Side-chain swaps in a minibinder against a DUF3168 protein

The target is a DUF3168 domain-containing protein from Arcobacteraceae, and the sequence used may be a single domain of it. The binding site is a face of β-strands and their adjoining loops.

Target sequence: MAIDKAKAKVKKILSLDLIDAVGIINTQGNYIYLVGTRREDTLNTKYTFAISIMGHSLVGSSESSEQLLEQALKEIYDYEVGTAKDLEVSSKLVEFEELLGYVVTLSLIETTK

Starting binder, a 63-residue minibinder: SPLSPEEQIEEMRRLAEELGDPELQRNVEEMAALYREEAEEGEEPKNVGKLQALYIYVLAQSQ

Folding the sequences together gives this model.
Amino acid sequence: MAIDKAKAKVKKILSLDLIDAVGIINTQGNYIYLVGTRREDTLNTKYTFAISIMGHSLVGSSESSEQLLEQALKEIYDYEVGTAKDLEVSSKLVEFEELLGYVVTLSLIETTK
Amino acid sequence: SPLSPEEQIEEMRRLAEELGDPELQRNVEEMAALYREEAEEGEEPKNVGKLQALYIYVLAQSQ
């Protein structure tokens, strides 16, 4: 399935251990969610993913989240340079209930088949 | 107090409208429809995590 292929590529780009967001998000973790798709043309679809780096941990949660963010942004940049692509990456600080973290947004264009 | 899934959906609708993002509005409505379909069929909500992930994304975009 093309969504699964696009997600697998994100998981290869990032070294973070990404958890599919299907259950309740109530623990520290790095979560991946497909935000949406857009048909670019008859053969290509843009897949937009959100990576939520969320956590309260005894081991420097905000600094750990910032280091994970920095790592992810560098890995995306390295991929963009290596492939000459623009994944339209952005990041934002977010608070969800008592969890503080970052949401990294990125987009992949893949063949729809 | 945490918002219920229904309250999160309503808040996402409000924020997506304020953002002026038609694609996000469509994604929110698709998530709302999925949530309602599961509830009407008497199924346990299997997509609560997806709903929360979308809500976290919407919060991030609105900040």

The strands of the site include target Tyr33, Val35, Arg38, Val94 and Phe96, and the loops include Ala21, Ile25, Thr27 and Glu97. The binder meets them mainly through its third helix. All structures and binding outcomes here are computed predictions, not measurements. Each trial makes one or more swaps in the baseline, the best binder so far, and is compared with it.

In trial 1, the binder edited by Pro2Arg is predicted to bind about as strongly as before. Pro2, in the binder's N-terminal loop, rests against target Glu97. Arginine keeps that contact and adds a salt bridge, which may be worth little in an exposed position where water competes for both charges. The swap is not kept.

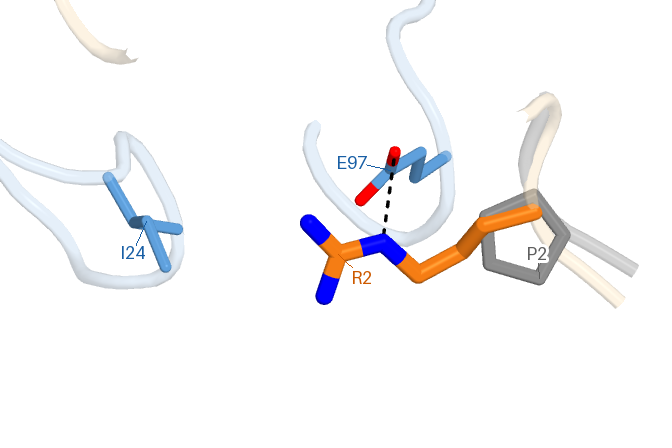
Pro2Arg near target Ile24 and Glu97, with the old side chain in gray, the new one in orange and target residues in blue. Dashes in these pictures mark polar contacts in a single prediction; the description keeps to bonds found in a majority of the models.

In trial 2, the Glu23Leu and Leu54Val variant has a weaker predicted hold on the target. In the baseline, Glu23 on helix 2 forms a salt bridge with target Arg38, and Leu54 on helix 3 lies against target Tyr33. The swaps remove a charge and shorten a hydrophobic side chain, but the variant cannot be placed reliably and their effects cannot be separated. Both are dropped.

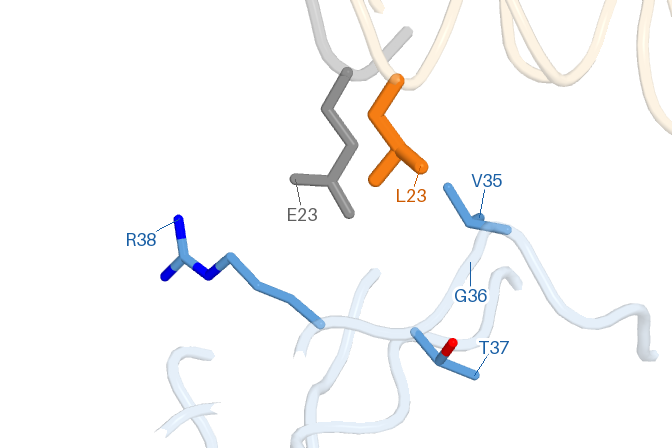
Glu23Leu beside target Val35, Gly36, Thr37 and Arg38.

In trial 3, the binder undergoes Ala53Phe, and its complex is expected to form more readily. Ala53, on helix 3, reaches only target Tyr33. Phenylalanine packs against target Ala21, Thr27, Tyr31, Tyr33 and Ser52, and a backbone hydrogen bond links it to Tyr33. Binder Gln52 and Ile56 also shift their packing toward target Thr27. The ring probably fills a partly aromatic hollow that a methyl group leaves empty. This variant becomes the baseline.

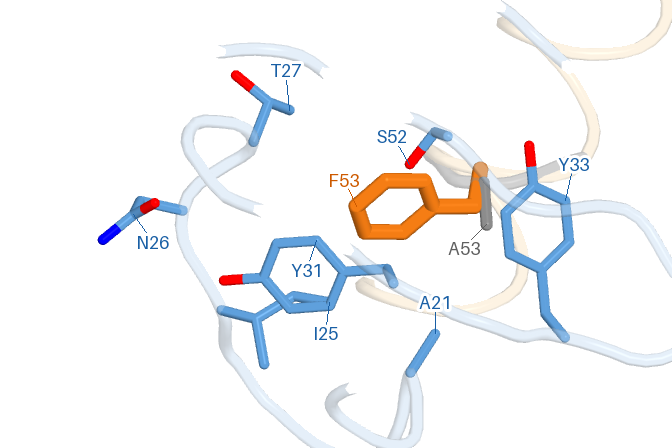
Ala53Phe among target Ala21, Thr27, Tyr31, Tyr33 and Ser52.

Trial 4 combines Tyr57Gly and Gln61Met, and the modelled grip is far looser than before. On helix 3, Tyr57 covers target Val35, Ala50 and Thr105, while Gln61 only grazes target Lys92 and Thr105. No dependable binding arrangement emerges. Glycine removes the ring and tends to destabilize helices, so it is the likelier cause, though it is not tested alone. Neither swap is retained.

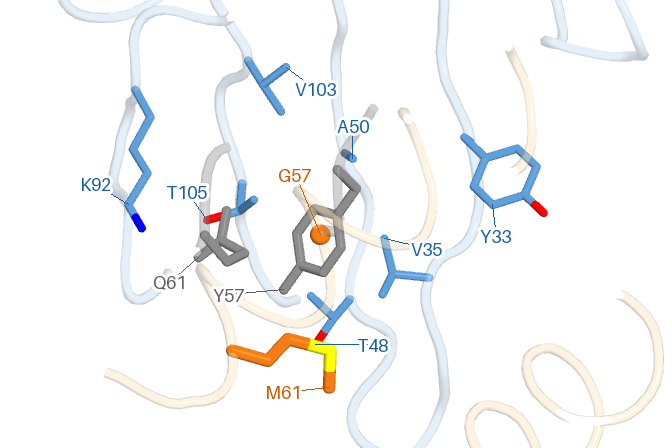
Tyr57Gly and Gln61Met with target Val35, Ala50, Lys92 and Thr105.

In trial 5, Gln63Glu renders the binder far less potent at binding, according to the prediction. Gln63 is the binder's C-terminal residue and merely brushes target Leu93 and Val94, yet the variant has no well-defined position on the target. An added negative charge may suit this acidic target poorly, but such light contacts do not explain so large a loss. Gln63 stays.

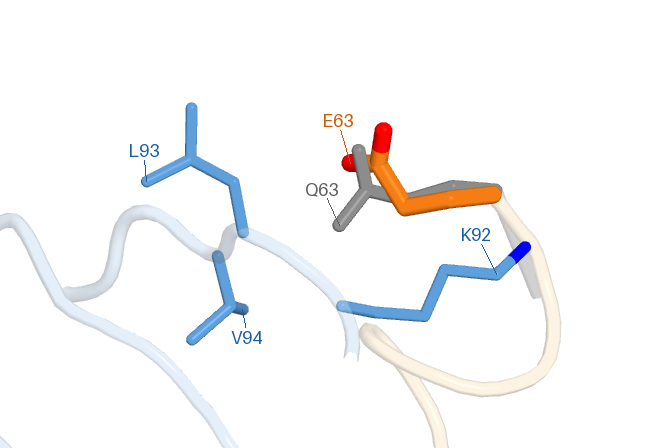
Gln63Glu near target Lys92, Leu93 and Val94.

In trial 6, the binder edited by Leu54Val and Tyr57Arg is predicted to bind far less strongly. Leu54 now only skims target Tyr33 and Val35, whereas Tyr57 sits on target Val35, Ala50 and Thr105. The variant's placement is uncertain. Trading a ring for a charged side chain over this largely nonpolar patch is plausibly costly, although Leu54Val may contribute. Both swaps are discarded.

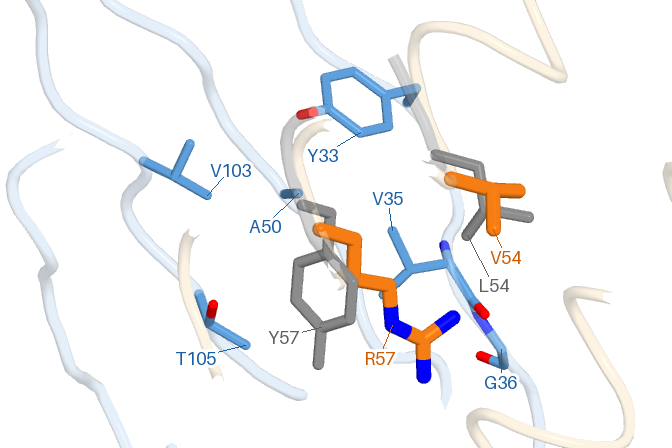
Tyr57Arg and Leu54Val, laid onto the earlier design's pose, with target Tyr33, Val35, Ala50 and Thr105.

In trial 7, the Val48Gly and Phe53Met variant has a weaker computed hold. Binder position 48 is marginal to the interface with either residue. Met53 still reaches target Ala21, Tyr31, Tyr33 and Ser52 and adds Ala50, but loses Thr27 and the hydrogen bond to Tyr33. Binder Ile56 and Ala60 also lose their packing on target Val94. A flexible chain may fill the hollow less well than a ring, or glycine may loosen helix 3. The baseline stands.

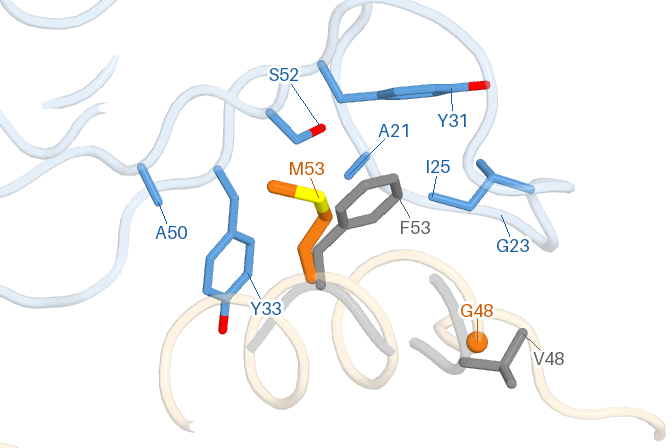
Phe53Met and Val48Gly with target Ala21, Gly23, Tyr31, Tyr33, Ala50 and Ser52.

In trial 8, the binder undergoes Phe53Val, and its complex is expected to form far less readily. Without the ring against target Tyr31 and Tyr33, no credible complex is obtained. Size is probably not the whole reason, since the starting binder docks with alanine here. Valine branches close to the backbone, which may suit both the helix and the hollow poorly. Phe53 is retained.

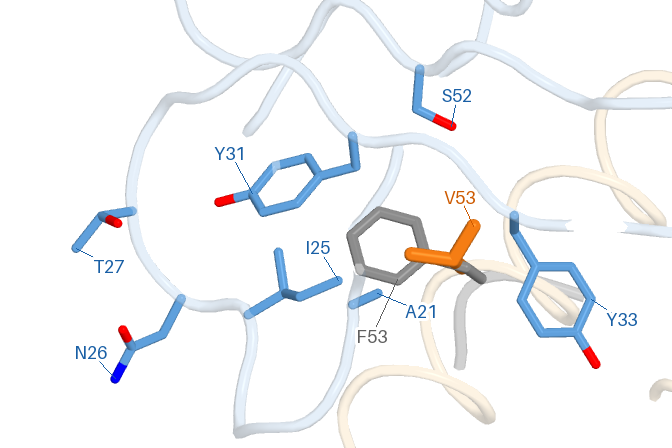
Phe53Val among target Ala21, Thr27, Tyr31, Tyr33 and Ser52.

In trial 9, the Ile56Met variant's predicted grip is looser than before. Ile56, on helix 3, packs against target Thr27, Val94 and Phe96. Methionine keeps Val94 and Phe96 and extends to target Ile25, Met54 and Val103, but binder positions 52, 53 and 56 all lose their packing on target Thr27. The longer side chain seems to disturb the neighbouring fit despite its wider reach. The swap is set aside.

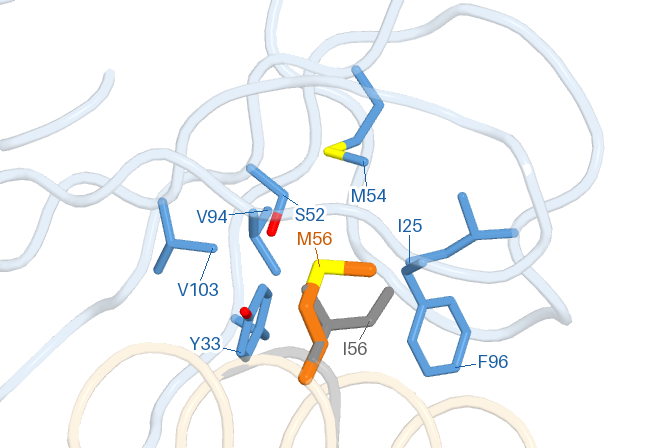
Ile56Met with target Ile25, Met54, Val94, Phe96 and Val103.

In trial 10, Pro2Arg and Gln52Arg together render the binder more potent in the prediction. Gln52, on helix 3, lies against target Thr27 and Phe96. Arg52 keeps both, packs on target Ile25 and hydrogen-bonds to its backbone, and forms a salt bridge with target Glu97. Arg2 pairs with target Glu98, where proline rested on Glu97. Since Pro2Arg alone made little difference earlier, Arg52 is the likelier source of the gain. Both swaps enter the baseline.

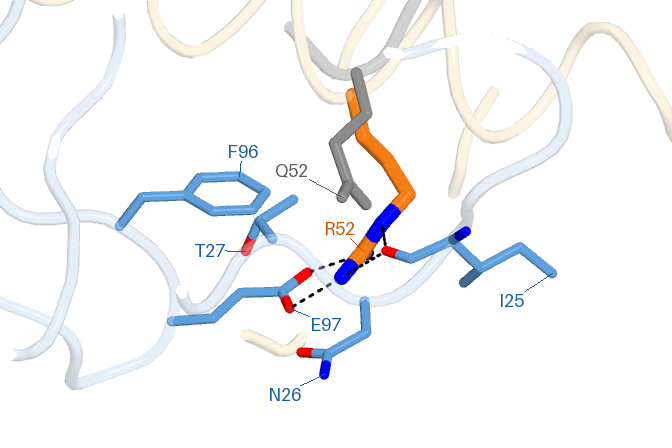
Gln52Arg with target Ile25, Thr27, Phe96 and Glu97.

In trial 11, the binder edited by Arg52Gly is predicted to bind far less strongly. Glycine scarcely reaches target Phe96, and the salt bridge, hydrogen bond and packing made by arginine disappear. This suggests that the site rewards both arginine's long aliphatic stem and its charged tip, although glycine may also weaken the helix. Arg52 stays.

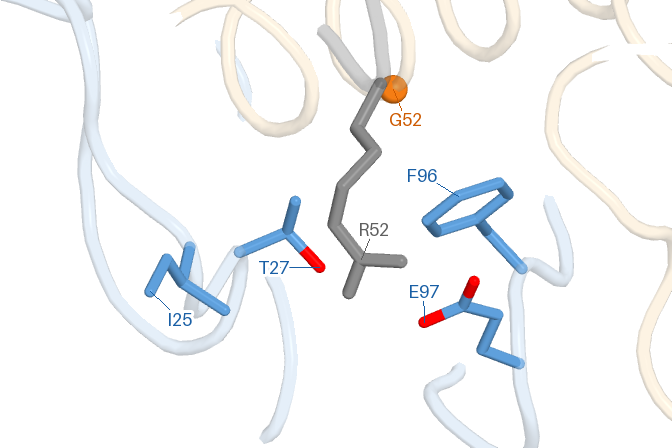
Arg52Gly with target Ile25, Thr27, Phe96 and Glu97.

In trial 12, the Asn47Ser and Leu51Ile variant has a stronger modelled hold. Both positions lie in the early part of helix 3, and neither touches the target consistently before or after the swaps. The contacts therefore do not explain the gain, which might arise within the binder itself and cannot be assigned to either swap. Both are carried forward.

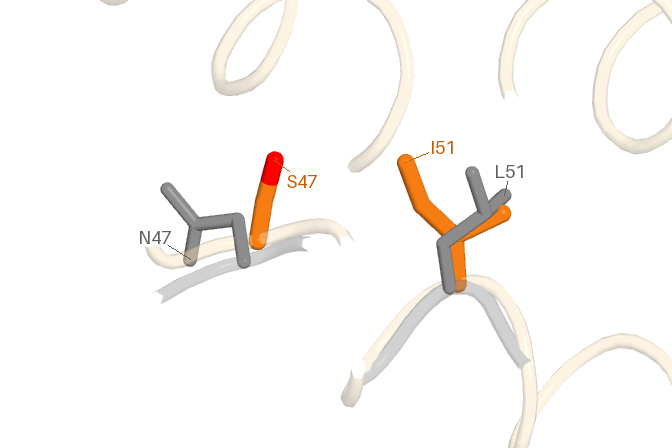
Asn47Ser and Leu51Ile, with no target residue close enough to be drawn.

In trial 13, the binder undergoes Glu23Asn, and its complex is expected to form about as readily. In this baseline, Glu23 rests on target Gly36 and hydrogen-bonds to the backbone of Thr37. The shorter, neutral asparagine only grazes target Arg38, while binder Gln63 gains a hydrogen bond to the backbone of target Leu93. The glutamate's contacts appear dispensable, or are offset by that new bond. The baseline is unchanged.

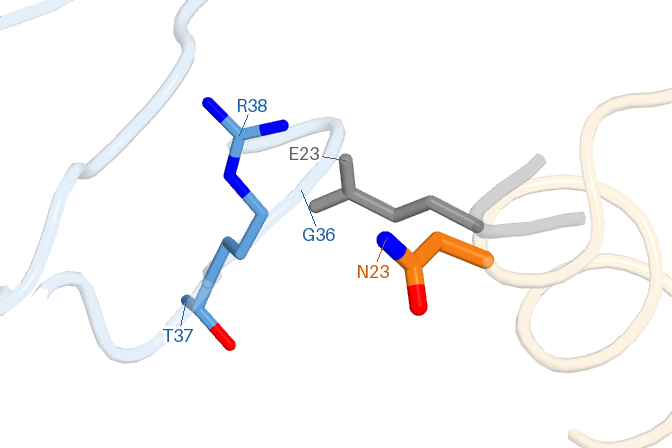
Glu23Asn beside target Gly36, Thr37 and Arg38.

Trial 14 pairs Glu23Arg with Ile56Val, and the computed grip is far looser than before. The first swap reverses a charge near target Arg38, which could cause repulsion. The second trims a side chain that packs on target Thr27, Val94 and Phe96. The variant finds no reliable fit, and this trial alone cannot apportion the loss. Neither swap is kept.

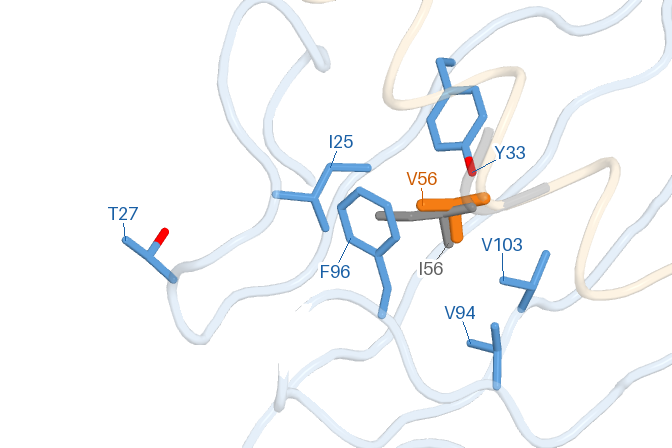
Ile56Val with target Thr27, Val94, Phe96 and Val103.

In trial 15, Asn27Phe with Tyr57Met is predicted to render the binder far less potent. Asn27, on helix 2, hydrogen-bonds to the backbone of target Val35, which a phenylalanine side chain cannot do. Methionine replaces the flat ring that covers target Val35 and Ala50. The variant cannot be positioned with confidence, and either change could be responsible. Both are dropped.

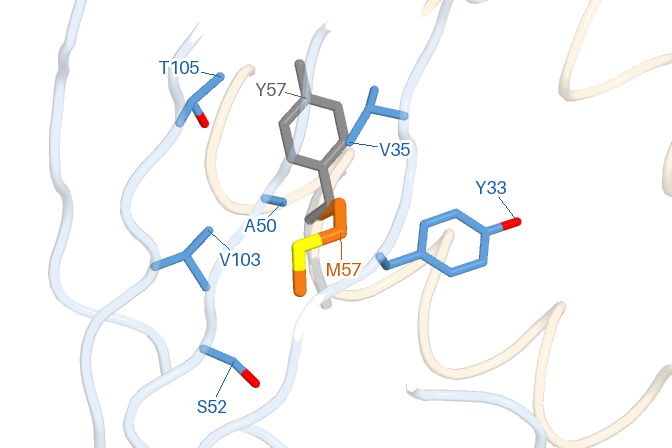
Tyr57Met with target Tyr33, Val35, Ala50 and Thr105.

In trial 16, the binder edited by Ile56Val alone is predicted to bind about as strongly. Valine keeps target Phe96 but loses Thr27 and Val94, while binder Tyr57 gains packing on target Tyr33. Position 56 thus appears to tolerate shortening better than lengthening. The loss in trial 14 then points to Glu23Arg, alone or in combination. Ile56 is retained.

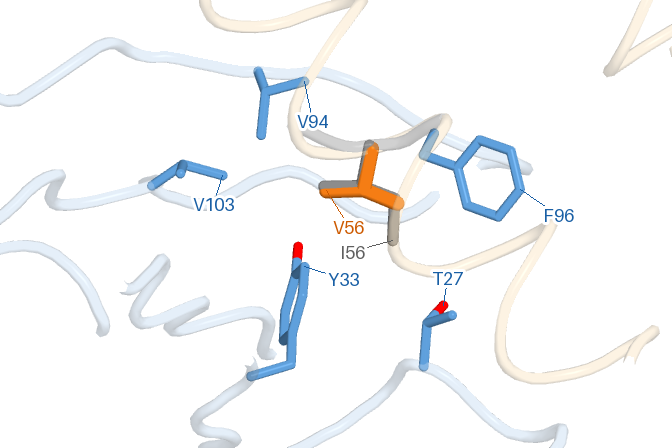
Ile56Val with target Thr27, Tyr33, Val94 and Phe96.

The best design overall is the baseline from trial 12, carrying Pro2Arg, Asn47Ser, Leu51Ile, Gln52Arg and Ala53Phe. It is predicted to bind far better than the starting binder, and its interface is modelled with confidence.

Final sequence: SRLSPEEQIEEMRRLAEELGDPELQRNVEEMAALYREEAEEGEEPKSVGKIRFLYIYVLAQSQ

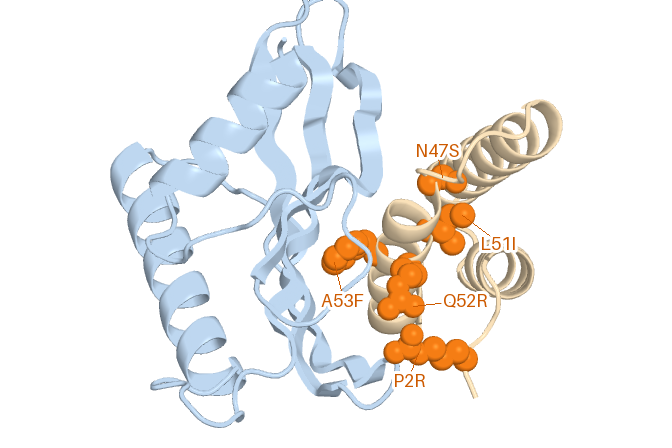
The whole final complex, with the target in pale blue, the binder in pale orange and side chains that differ from the start as orange spheres.

Against this target, the predictions favor a helix anchored by an aromatic ring at binder position 53, next to target Tyr31 and Tyr33, and an arginine at 52 that lies along target Ile25 and Phe96 and reaches Glu97. Binder position 56 suits a compact, branched hydrophobic residue against target Phe96. Tyr57 is best left over target Val35 and Ala50, though it is only ever replaced alongside another swap. On helix 2, the favored design keeps polar side chains at 23 and 27, which bond to the target's strand backbone, and asparagine serves about as well as glutamate at 23. Ser47 and Ile51 are favored as a pair, for reasons the contacts do not show.

The predictions disfavor glycine at binder position 52, valine at 53, methionine at 56 and glutamate at 63, and less certainly arginine at 23. Extra contacts alone do not assure a predicted gain, and the favored side chains appear to be those that add packing and complementary charge while preserving the fit of their neighbours.